User: What surface does this 85-residue minibinder cover on its target, a bacterial pyridoxamine 5'-phosphate oxidase N-terminal domain-containing protein?

Target: MNQLISKIIQHEGAATIVTYSGGEPHLTATWNSYIELDKTGQLLIPAGGYHKTESNINSGSKLIMLIASKEVAGKQGMGTGLRLTGSAVFVAEGNVFNKTKNRFNWARAVLVFTVEKIEQLI

Starting binder: DDDDDDDDFAGGAGSEEMLDKLIKLHEALSDFMQGNKDELTADGFKNEPARAKIIAKARSLFAEPEKKYGIHVSFEFDFVPAIVQ

Backbone model:
């Protein structure tokens, strides 16, 4: 499954991010090209805004991410998408943040997403 | 006979319907990116009309679930310019 994540994010597209404040969903997004899959299987996402998303995470929300590509083969033909569920933290210092800041000078933090569940939708 | 642990959105508000709407929003976002790549990579300010269109699409997709379940779905699509070289 990490290999399928890597294949998908090699093709540009939007990645949708969902968190919750109680029962109320908050939807935001990033670009596939911004996502880095590290050696430990975490997804690293530069954060410029995401203030409501960060507030929800700090209050205990899980994170749901949808990634997809029409250029990667899926279950029934060309095109696949994954729903990823897990926990996240915002990191604003240290080596991971410094590397992200060098690539994205507008970043205030890195959203570090630990994937706990992977579902292939197509 | 209650298998609610398979609920995809943790919030539980009609999770299969919300997932369908999320998938459709994701498709719209991906199509928008492909159709507007140069503007999105050149200047974040120039993407305001395109961002407004995506927000309107999201509002439309989630209006029915919001009424049905008495909830509010919020959106923050602050697409920062791609600086990938």
């Amino acid at each position: 499954m990490n290999q399928l994540i890597s294949k998908i994010i090699q093709h540009e597209g939007a990645a949708t991010i969902v968190t919750y404040s109680g029962g109320e969903p908050h939807l935001t997004a990033t670009w596939n090209s911004y996502i880095e899959l590290d050696k430990t299987g975490q997804l690293l996402i530069p954060a410029g805004g995401y203030h409501k998303t960060e507030s929800n995470i700090n209050s205990g929300s899980k994170l749901i991410m949808l990634i997809a590509s029409k250029e990667v083969a899926g279950k029934q033909g060309m095109g696949t998408g994954l729903r990823l569920t897990g926990s996240a933290v915002f990191v604003a210092e240290g080596n991971v943040f410094n590397k992200t800041k060098n690539r994205f000078n507008w970043a205030r933090a890195v959203l570090v997403f630990t994937v706990e569940k992977i579902e292939q939708l197509i | 006979d209650d298998d609610d642990d398979d609920d995809d959105f943790a919030g539980g508000a009609g999770s299969e319907e919300m997932l369908d709407k999320l998938i459709k929003l994701h498709e719209a976002l991906s199509d928008f990116m492909q159709g507007n790549k140069d503007e999105l990579t050149a200047d974040g300010f120039k993407n305001e009309p395109a961002r407004a269109k995506i927000i309107a699409k999201a509002r439309s997709l989630f209006a029915e679930p919001e009424k049905k379940y008495g909830i509010h779905v919020s959106f923050e699509f602050d697409f920062v310019p791609a600086i990938v070289q």

Expert: It covers a sheet and neighboring loops, laying a helix across the sheet's face and a short strand along its edge. All structures and binding changes here are computed predictions, not measurements.

User: Round one changes the binder's histidine 72 to lysine, valine 80 to tyrosine, alanine 82 to lysine and valine 84 to aspartate. What happens?

Expert: His72 touches target Glu24, Val80 meets target Trp106, and the backbones at 80 and 82 hydrogen-bond to target Tyr34. The set is predicted to improve binding and becomes the running best. Tyr80 also reaches target Gly48, so its broad ring may contribute, though no replacement is isolated.

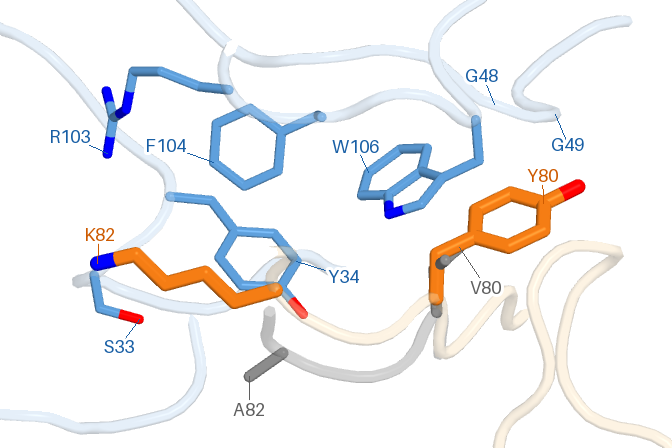
Valine 80 to tyrosine and alanine 82 to lysine, old side chains gray and new orange, with target Tyr34, Gly48 and Trp106 in blue. Throughout, dashed lines are the polar contacts of just the one model drawn; the description keeps to bonds found in a majority of the models.

User: Leucine 29 to methionine, glutamine 34 to phenylalanine and alanine 42 to leucine?

Expert: Leu29 grazes target Ala14, Thr16 and Ala29, and Ala42 grazes target Trp106. This scores below the running best. Met29 settles against both alanines and Phe34 meets target Glu12, gains that leave the decline unexplained.

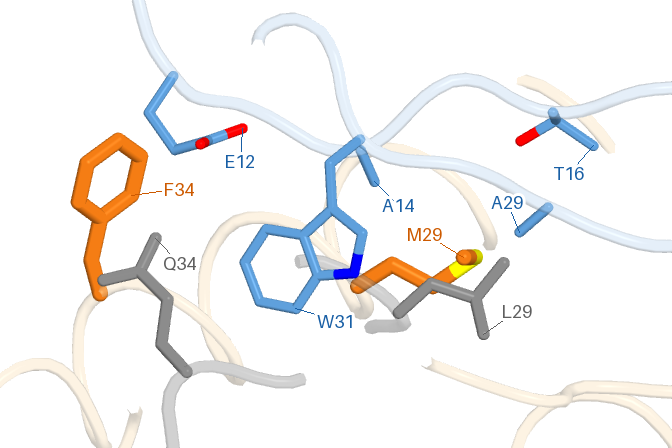
Leucine 29 to methionine and glutamine 34 to phenylalanine, with target Glu12, Ala14 and Ala29.

User: Aspartate 8 to glutamate, isoleucine 71 to valine, aspartate 78 to phenylalanine and tyrosine 80 to leucine?

Expert: Tyr80 rests against target Gly48 and Trp106, while the others make glancing contacts. The variant is predicted to bind worse. Leu80 no longer reaches Gly48, which may be part of the cost.

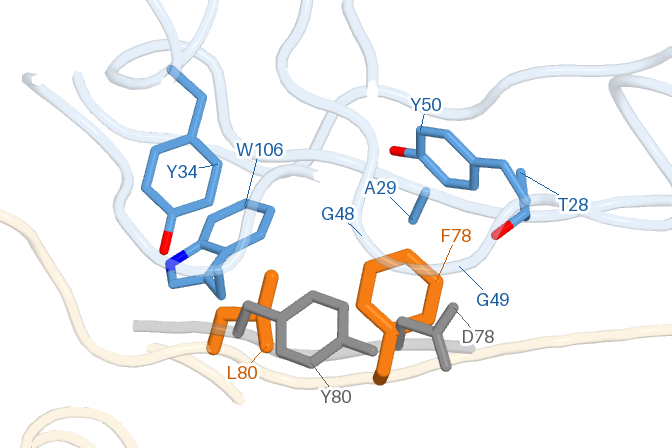
Tyrosine 80 to leucine and aspartate 78 to phenylalanine, with target Gly48, Tyr50 and Trp106.

User: Leucine 22 to glutamine, methionine 33 to phenylalanine, tyrosine 80 to isoleucine and glutamine 85 to proline?

Expert: Leu22 covers target Thr16, Val18 and Leu66, and Met33 meets target Trp31. The round is predicted to be deleterious. Gln22 hydrogen-bonds to Thr16 but brings an amide among nonpolar neighbors, and Ile80 loses target Gly48 and Trp106. Either could hurt.

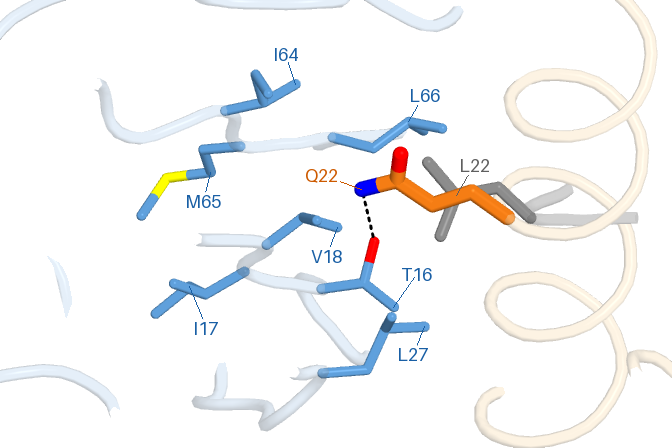
Leucine 22 to glutamine, with target Thr16, Val18 and Leu66.

User: Methionine 33 to glutamate, isoleucine 71 to tyrosine, phenylalanine 77 to leucine and tyrosine 80 to lysine?

Expert: Met33 and Tyr80 lie against target tryptophans, and Phe77 against target Thr28 and Ala29. This scores far below the running best. Leu77 loses Ala29, and Glu33 and Lys80 plausibly pay for shedding water beside the tryptophans.

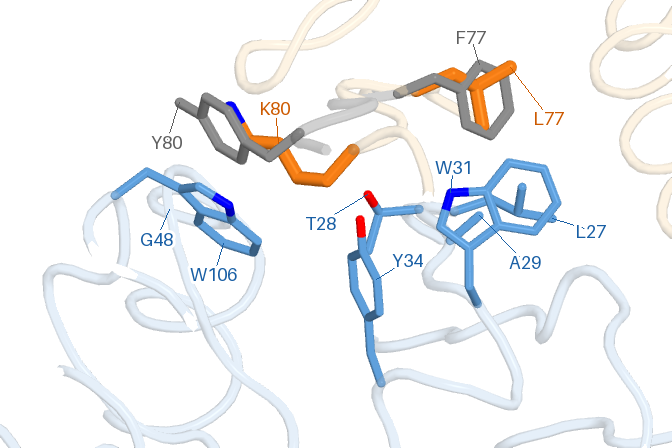
Tyrosine 80 to lysine and phenylalanine 77 to leucine, with target Thr28, Ala29 and Trp106.

User: Histidine 26 to tryptophan, glutamate 76 to threonine and tyrosine 80 to leucine?

Expert: Binder His26 nestles among target Ala14, Leu66 and Ala68, and Glu76 hydrogen-bonds to the target's own His26. The replacements are predicted to impair binding greatly. Trp26 meets target Ala15 and Thr16, Thr76 loses the histidine bond, and the binder shifts, perhaps to accommodate the larger ring.

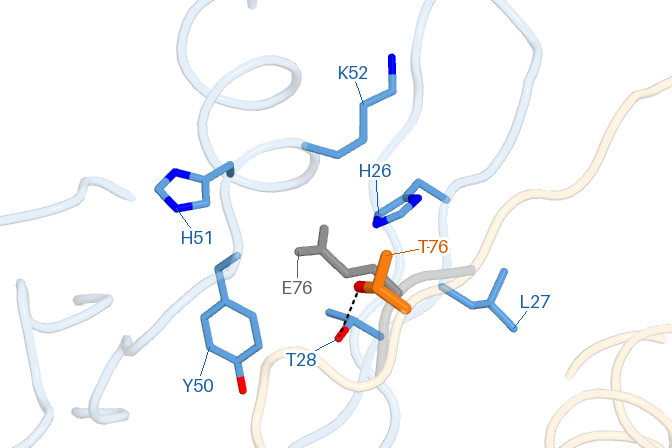
Glutamate 76 to threonine, with target His26, Leu27 and Thr28.

User: Leucine 19 to valine, histidine 26 to phenylalanine, alanine 42 to isoleucine and lysine 82 to methionine?

Expert: Leu19 touches target Leu121, Lys82 meets target Tyr34, and binder His26 hydrogen-bonds to target Ala14's backbone. The design is predicted to bind worse. It repositions, with Phe26 reaching target Val18 and Leu27, possibly because phenylalanine cannot supply that bond.

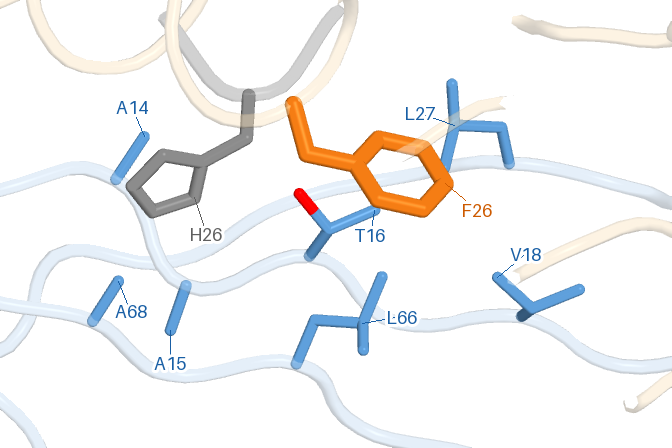
Histidine 26 to phenylalanine, with target Ala14, Thr16 and Leu66.

User: Histidine 26 to methionine, isoleucine 71 to tyrosine and phenylalanine 77 to methionine?

Expert: Binder His26 bonds to target Ala14, Ile71 brushes target Pro25, and Phe77 covers target Thr28 and Ala29. The result scores far below the running best. Met26 lacks the bond and Met77 has no lasting contact, both plausible costs.

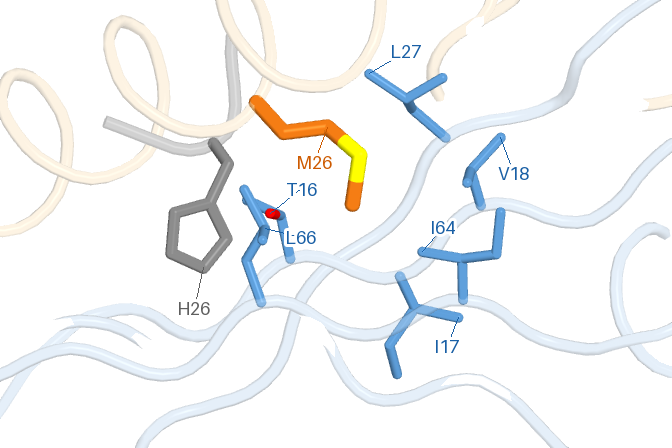
Histidine 26 to methionine, with target Thr16 and Leu66, the old binder overlaid on the new pose.

User: Alanine 13 to leucine, lysine 37 to tyrosine and valine 73 to alanine?

Expert: Only Val73 has steady contacts, with target Pro25 and Leu27. The round is predicted to be beneficial and becomes the running best. Leu13 reaches target Tyr20, and Tyr37 meets target Glu12 and Trp31. Covering those aromatic rings probably outweighs Ala73's looser fit.

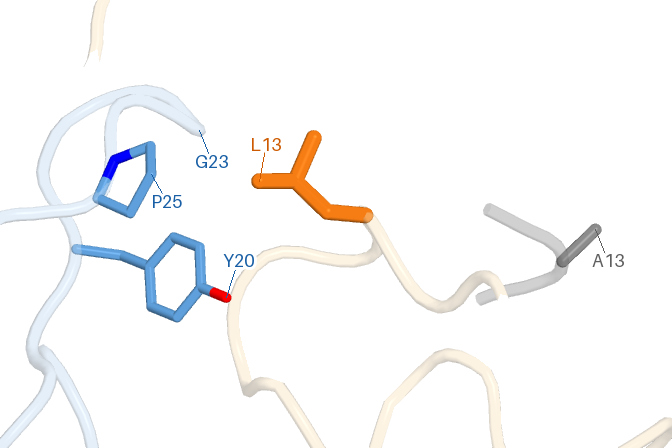
Alanine 13 to leucine, with target Tyr20, the old binder overlaid on the new pose.

User: Lysine 72 to leucine, serine 74 to tyrosine, phenylalanine 77 to leucine and lysine 82 to tryptophan?

Expert: Ser74 hydrogen-bonds to target His26, and Lys82 now forms a salt bridge with target Glu12. This is predicted to bind far worse. Both interactions vanish, Leu77 disengages and the binder shifts, suggesting that Tyr74's added packing cannot compensate.

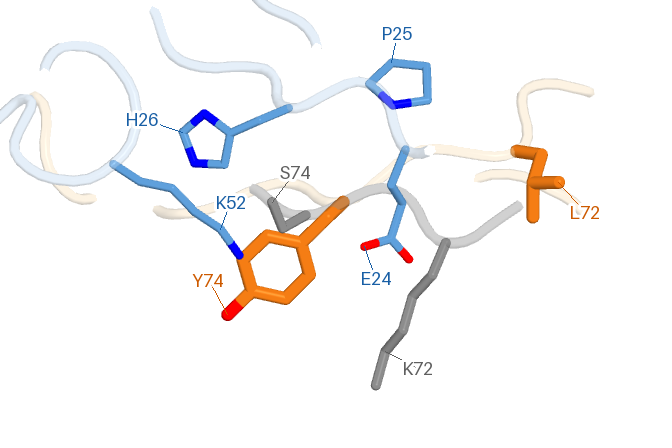
Serine 74 to tyrosine and lysine 72 to leucine, with target Glu24, His26 and Lys52.

User: Lysine 72 to histidine, serine 74 to tryptophan and aspartate 84 to tryptophan?

Expert: Ser74 pairs with the backbone of target Pro25 and Leu27, and Asp84 salt-bridges target Arg103. The set is predicted to be strongly deleterious. Trp74 loses the bonds to target Pro25 and His26, and the bridge disappears. Bulk may suit this strand edge poorly.

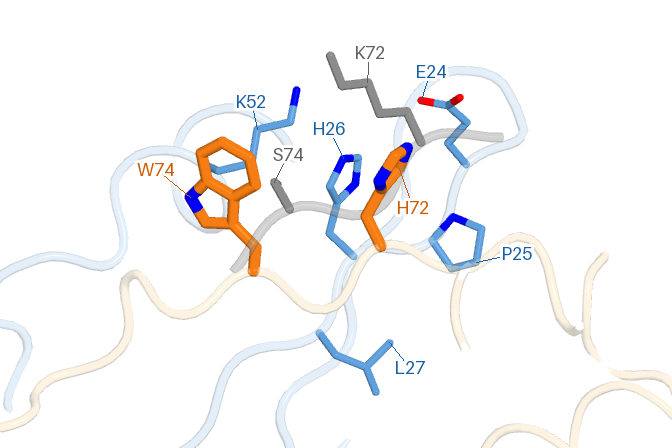
Serine 74 to tryptophan and lysine 72 to histidine, with target Pro25 and His26, the old binder overlaid on the new pose.

User: Leucine 19 to isoleucine, leucine 22 to phenylalanine, isoleucine 23 to asparagine and glutamate 76 to histidine?

Expert: Leu19 touches target Arg83, Ile23 meets target Leu121, and Glu76 bonds to target His26 and Tyr50. This scores far below the running best. His76 loses both bonds and polar Asn23 only skims Leu121, which likely outweighs Phe22's extra packing.

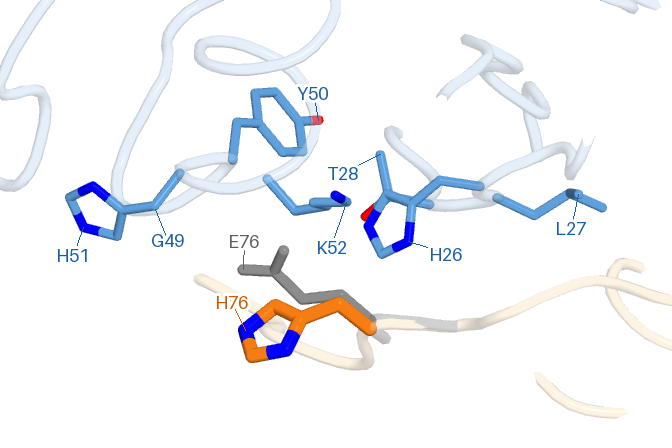
Glutamate 76 to histidine, with target His26, Tyr50 and Lys52.

User: Serine 30 to alanine, serine 60 to glutamate, lysine 72 to proline and tyrosine 80 to valine?

Expert: Tyr80 is the most engaged, now also bonding to target Gly49's backbone. The changes are predicted to impair binding severely. No reliable bound arrangement emerges, so contacts cannot explain why.

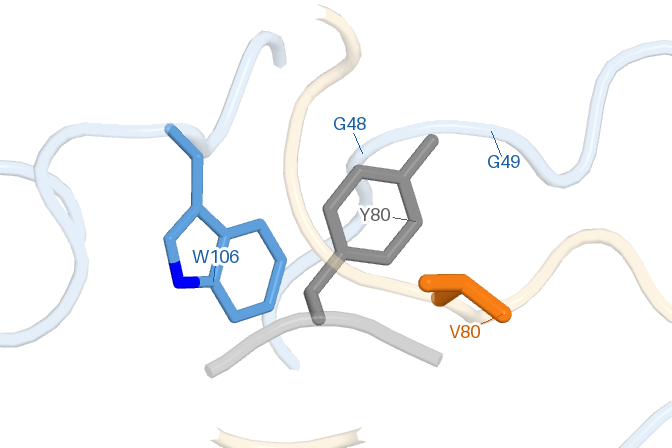
Tyrosine 80 to valine, with target Gly48, Gly49 and Trp106.

User: Glutamine 34 to leucine, phenylalanine 62 to tyrosine and lysine 82 to arginine?

Expert: Gln34 brushes target Trp31, Phe62 meets target Leu27, and Lys82 pairs with target Glu12. The variant is predicted to bind much worse. Those contacts survive or grow, so the cause is unclear, although binder Leu25 loses target Leu27.

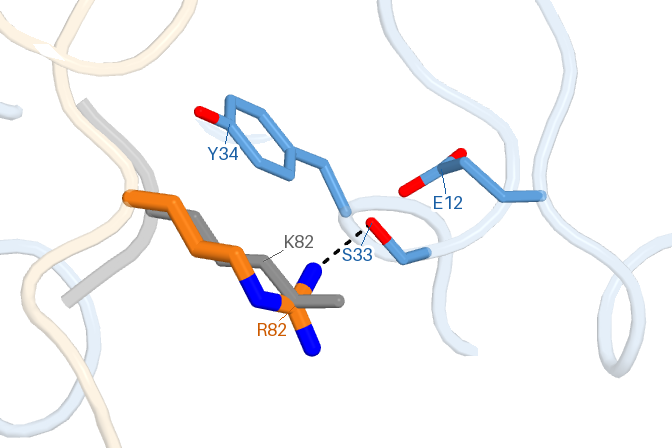
Lysine 82 to arginine, with target Glu12, Ser33 and Tyr34.

User: Histidine 26 to phenylalanine, proline 81 to phenylalanine, lysine 82 to tyrosine and isoleucine 83 to phenylalanine?

Expert: Binder His26 now bonds to target Thr16, Pro81 and Ile83 touch target Trp106, and Lys82 holds its salt bridge. This scores far below the running best. The binder cannot be placed with confidence, so blaming lost polar bonds or aromatic crowding is conjecture.

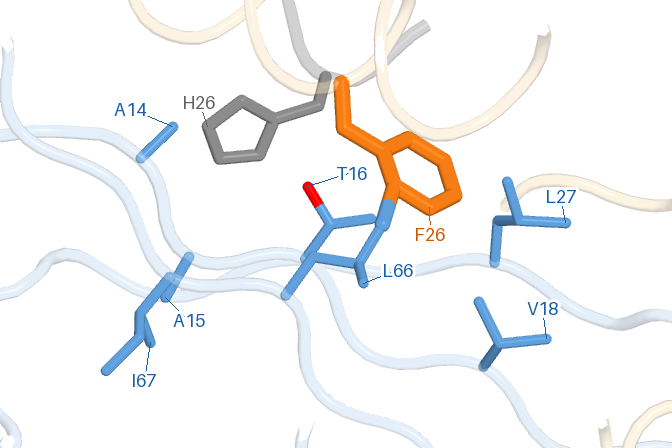
Histidine 26 to phenylalanine, with target Ala14, Thr16 and Leu66.

User: Leucine 22 to tyrosine, isoleucine 71 to leucine, tyrosine 80 to glycine and aspartate 84 to methionine?

Expert: Leu22 now only skims the sheet, while the others meet target Pro25, Trp106 and Arg103, respectively. The round is predicted to impair binding. Those three contacts disappear, probably costing more than Tyr22 gains by bonding to target Thr16.

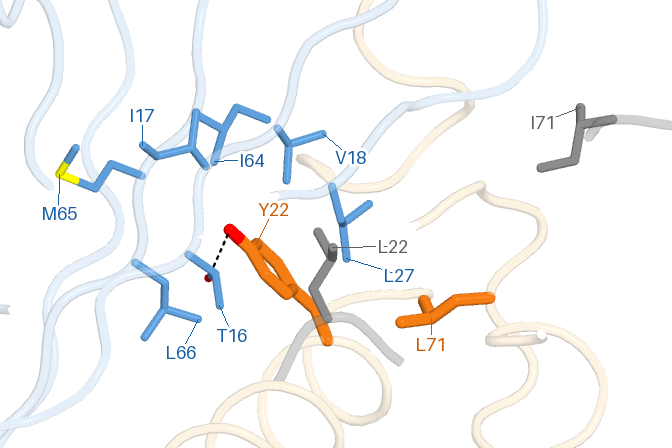
Leucine 22 to tyrosine and isoleucine 71 to leucine, with target Thr16, Val18 and Leu66.

User: Phenylalanine 9 to leucine, leucine 13 to valine, glycine 35 to alanine and phenylalanine 77 to leucine?

Expert: Phe9 and Leu13 share target Tyr20, and Phe77 covers target Thr28 and Ala29. This is predicted to be highly deleterious. Leu9 and Val13 detach, Leu77 loosens and the binder moves, suggesting that the smaller side chains fall short.

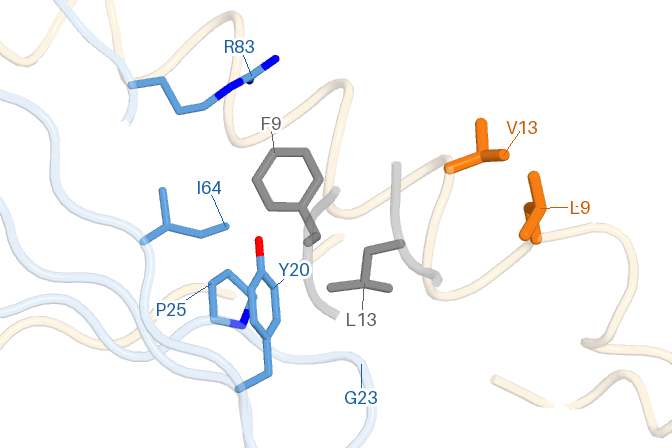
Leucine 13 to valine and phenylalanine 9 to leucine, with target Tyr20 and Ile64.

User: Leucine 25 to phenylalanine, tyrosine 37 to phenylalanine, alanine 73 to valine and phenylalanine 77 to tyrosine?

Expert: Leu25 touches target Leu27, Tyr37 meets target Trp31, and Phe77 lies on target Thr28 and Ala29. The design is predicted to bind far worse. Phe37 and Tyr77 keep their partners, but Phe25 loses contact. That loss or Tyr77's added hydroxyl might be responsible.

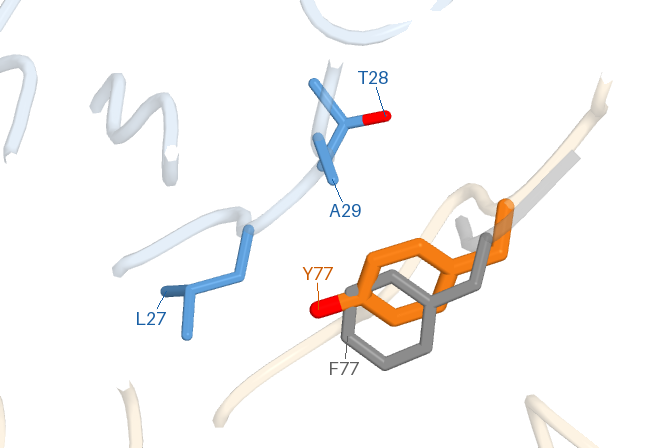
Phenylalanine 77 to tyrosine, with target Leu27, Thr28 and Ala29.

User: Methionine 18 to glutamate, threonine 41 to glutamine, asparagine 47 to lysine and isoleucine 83 to lysine?

Expert: Thr41 touches target Trp31, and Ile83 meets target Phe104 and Trp106. This scores above the running best and is kept. Lys83 disengages, but Gln41 hydrogen-bonds to target Tyr34. The longer amide may help, though its share is not isolated.

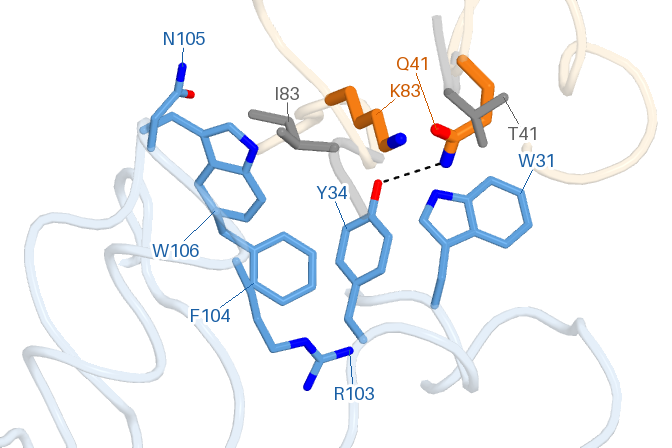
Isoleucine 83 to lysine and threonine 41 to glutamine, with target Trp31, Tyr34 and Trp106.

User: Which design is best overall?

Expert: The one combining rounds one, nine and nineteen, which scores far above the start and has a confidently predicted interface: DDDDDDDDFAGGLGSEEELDKLIKLHEALSDFMQGNYDELQADGFKKEPARAKIIAKARSLFAEPEKKYGIKASFEFDFYPKKDQ

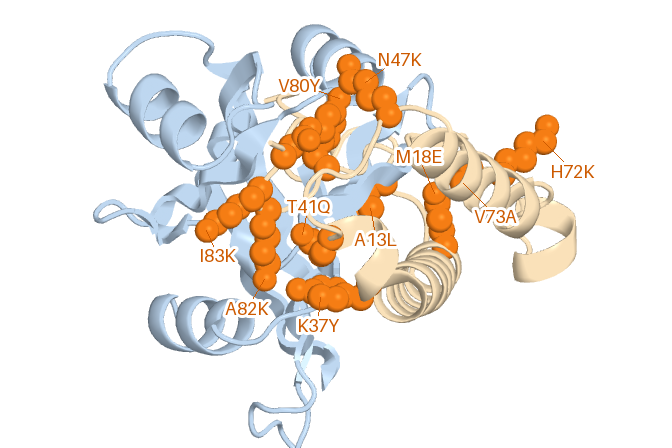
The final complex, target pale blue and binder pale orange, with side chains that differ from the start as orange spheres.

User: What does this target want from a binder?

Expert: Since replacements come in groups, each preference is an inference. The predictions favor a strand paired with target Pro25 and Leu27, carrying a small, polar Ser74 and a Glu76 that bonds to target His26 and the backbone from His51 to Thr53.

On the helix, they favor hydrogen bonding from binder His26 and Gln41, nonpolar packing from Leu22, Ile23, Leu25 and Met33, and Tyr37 against target Trp31. In the loops, they favor Leu13 on target Tyr20, Tyr80 spanning target Gly48 and Trp106, and a positive Lys82 beside target Glu12.

They disfavor bulky rings at binder position 74, smaller side chains at 80, and nonpolar substitutes for binder His26. Every variant replacing Phe77 also scores far lower, although that ring is not among the final design's steady contacts.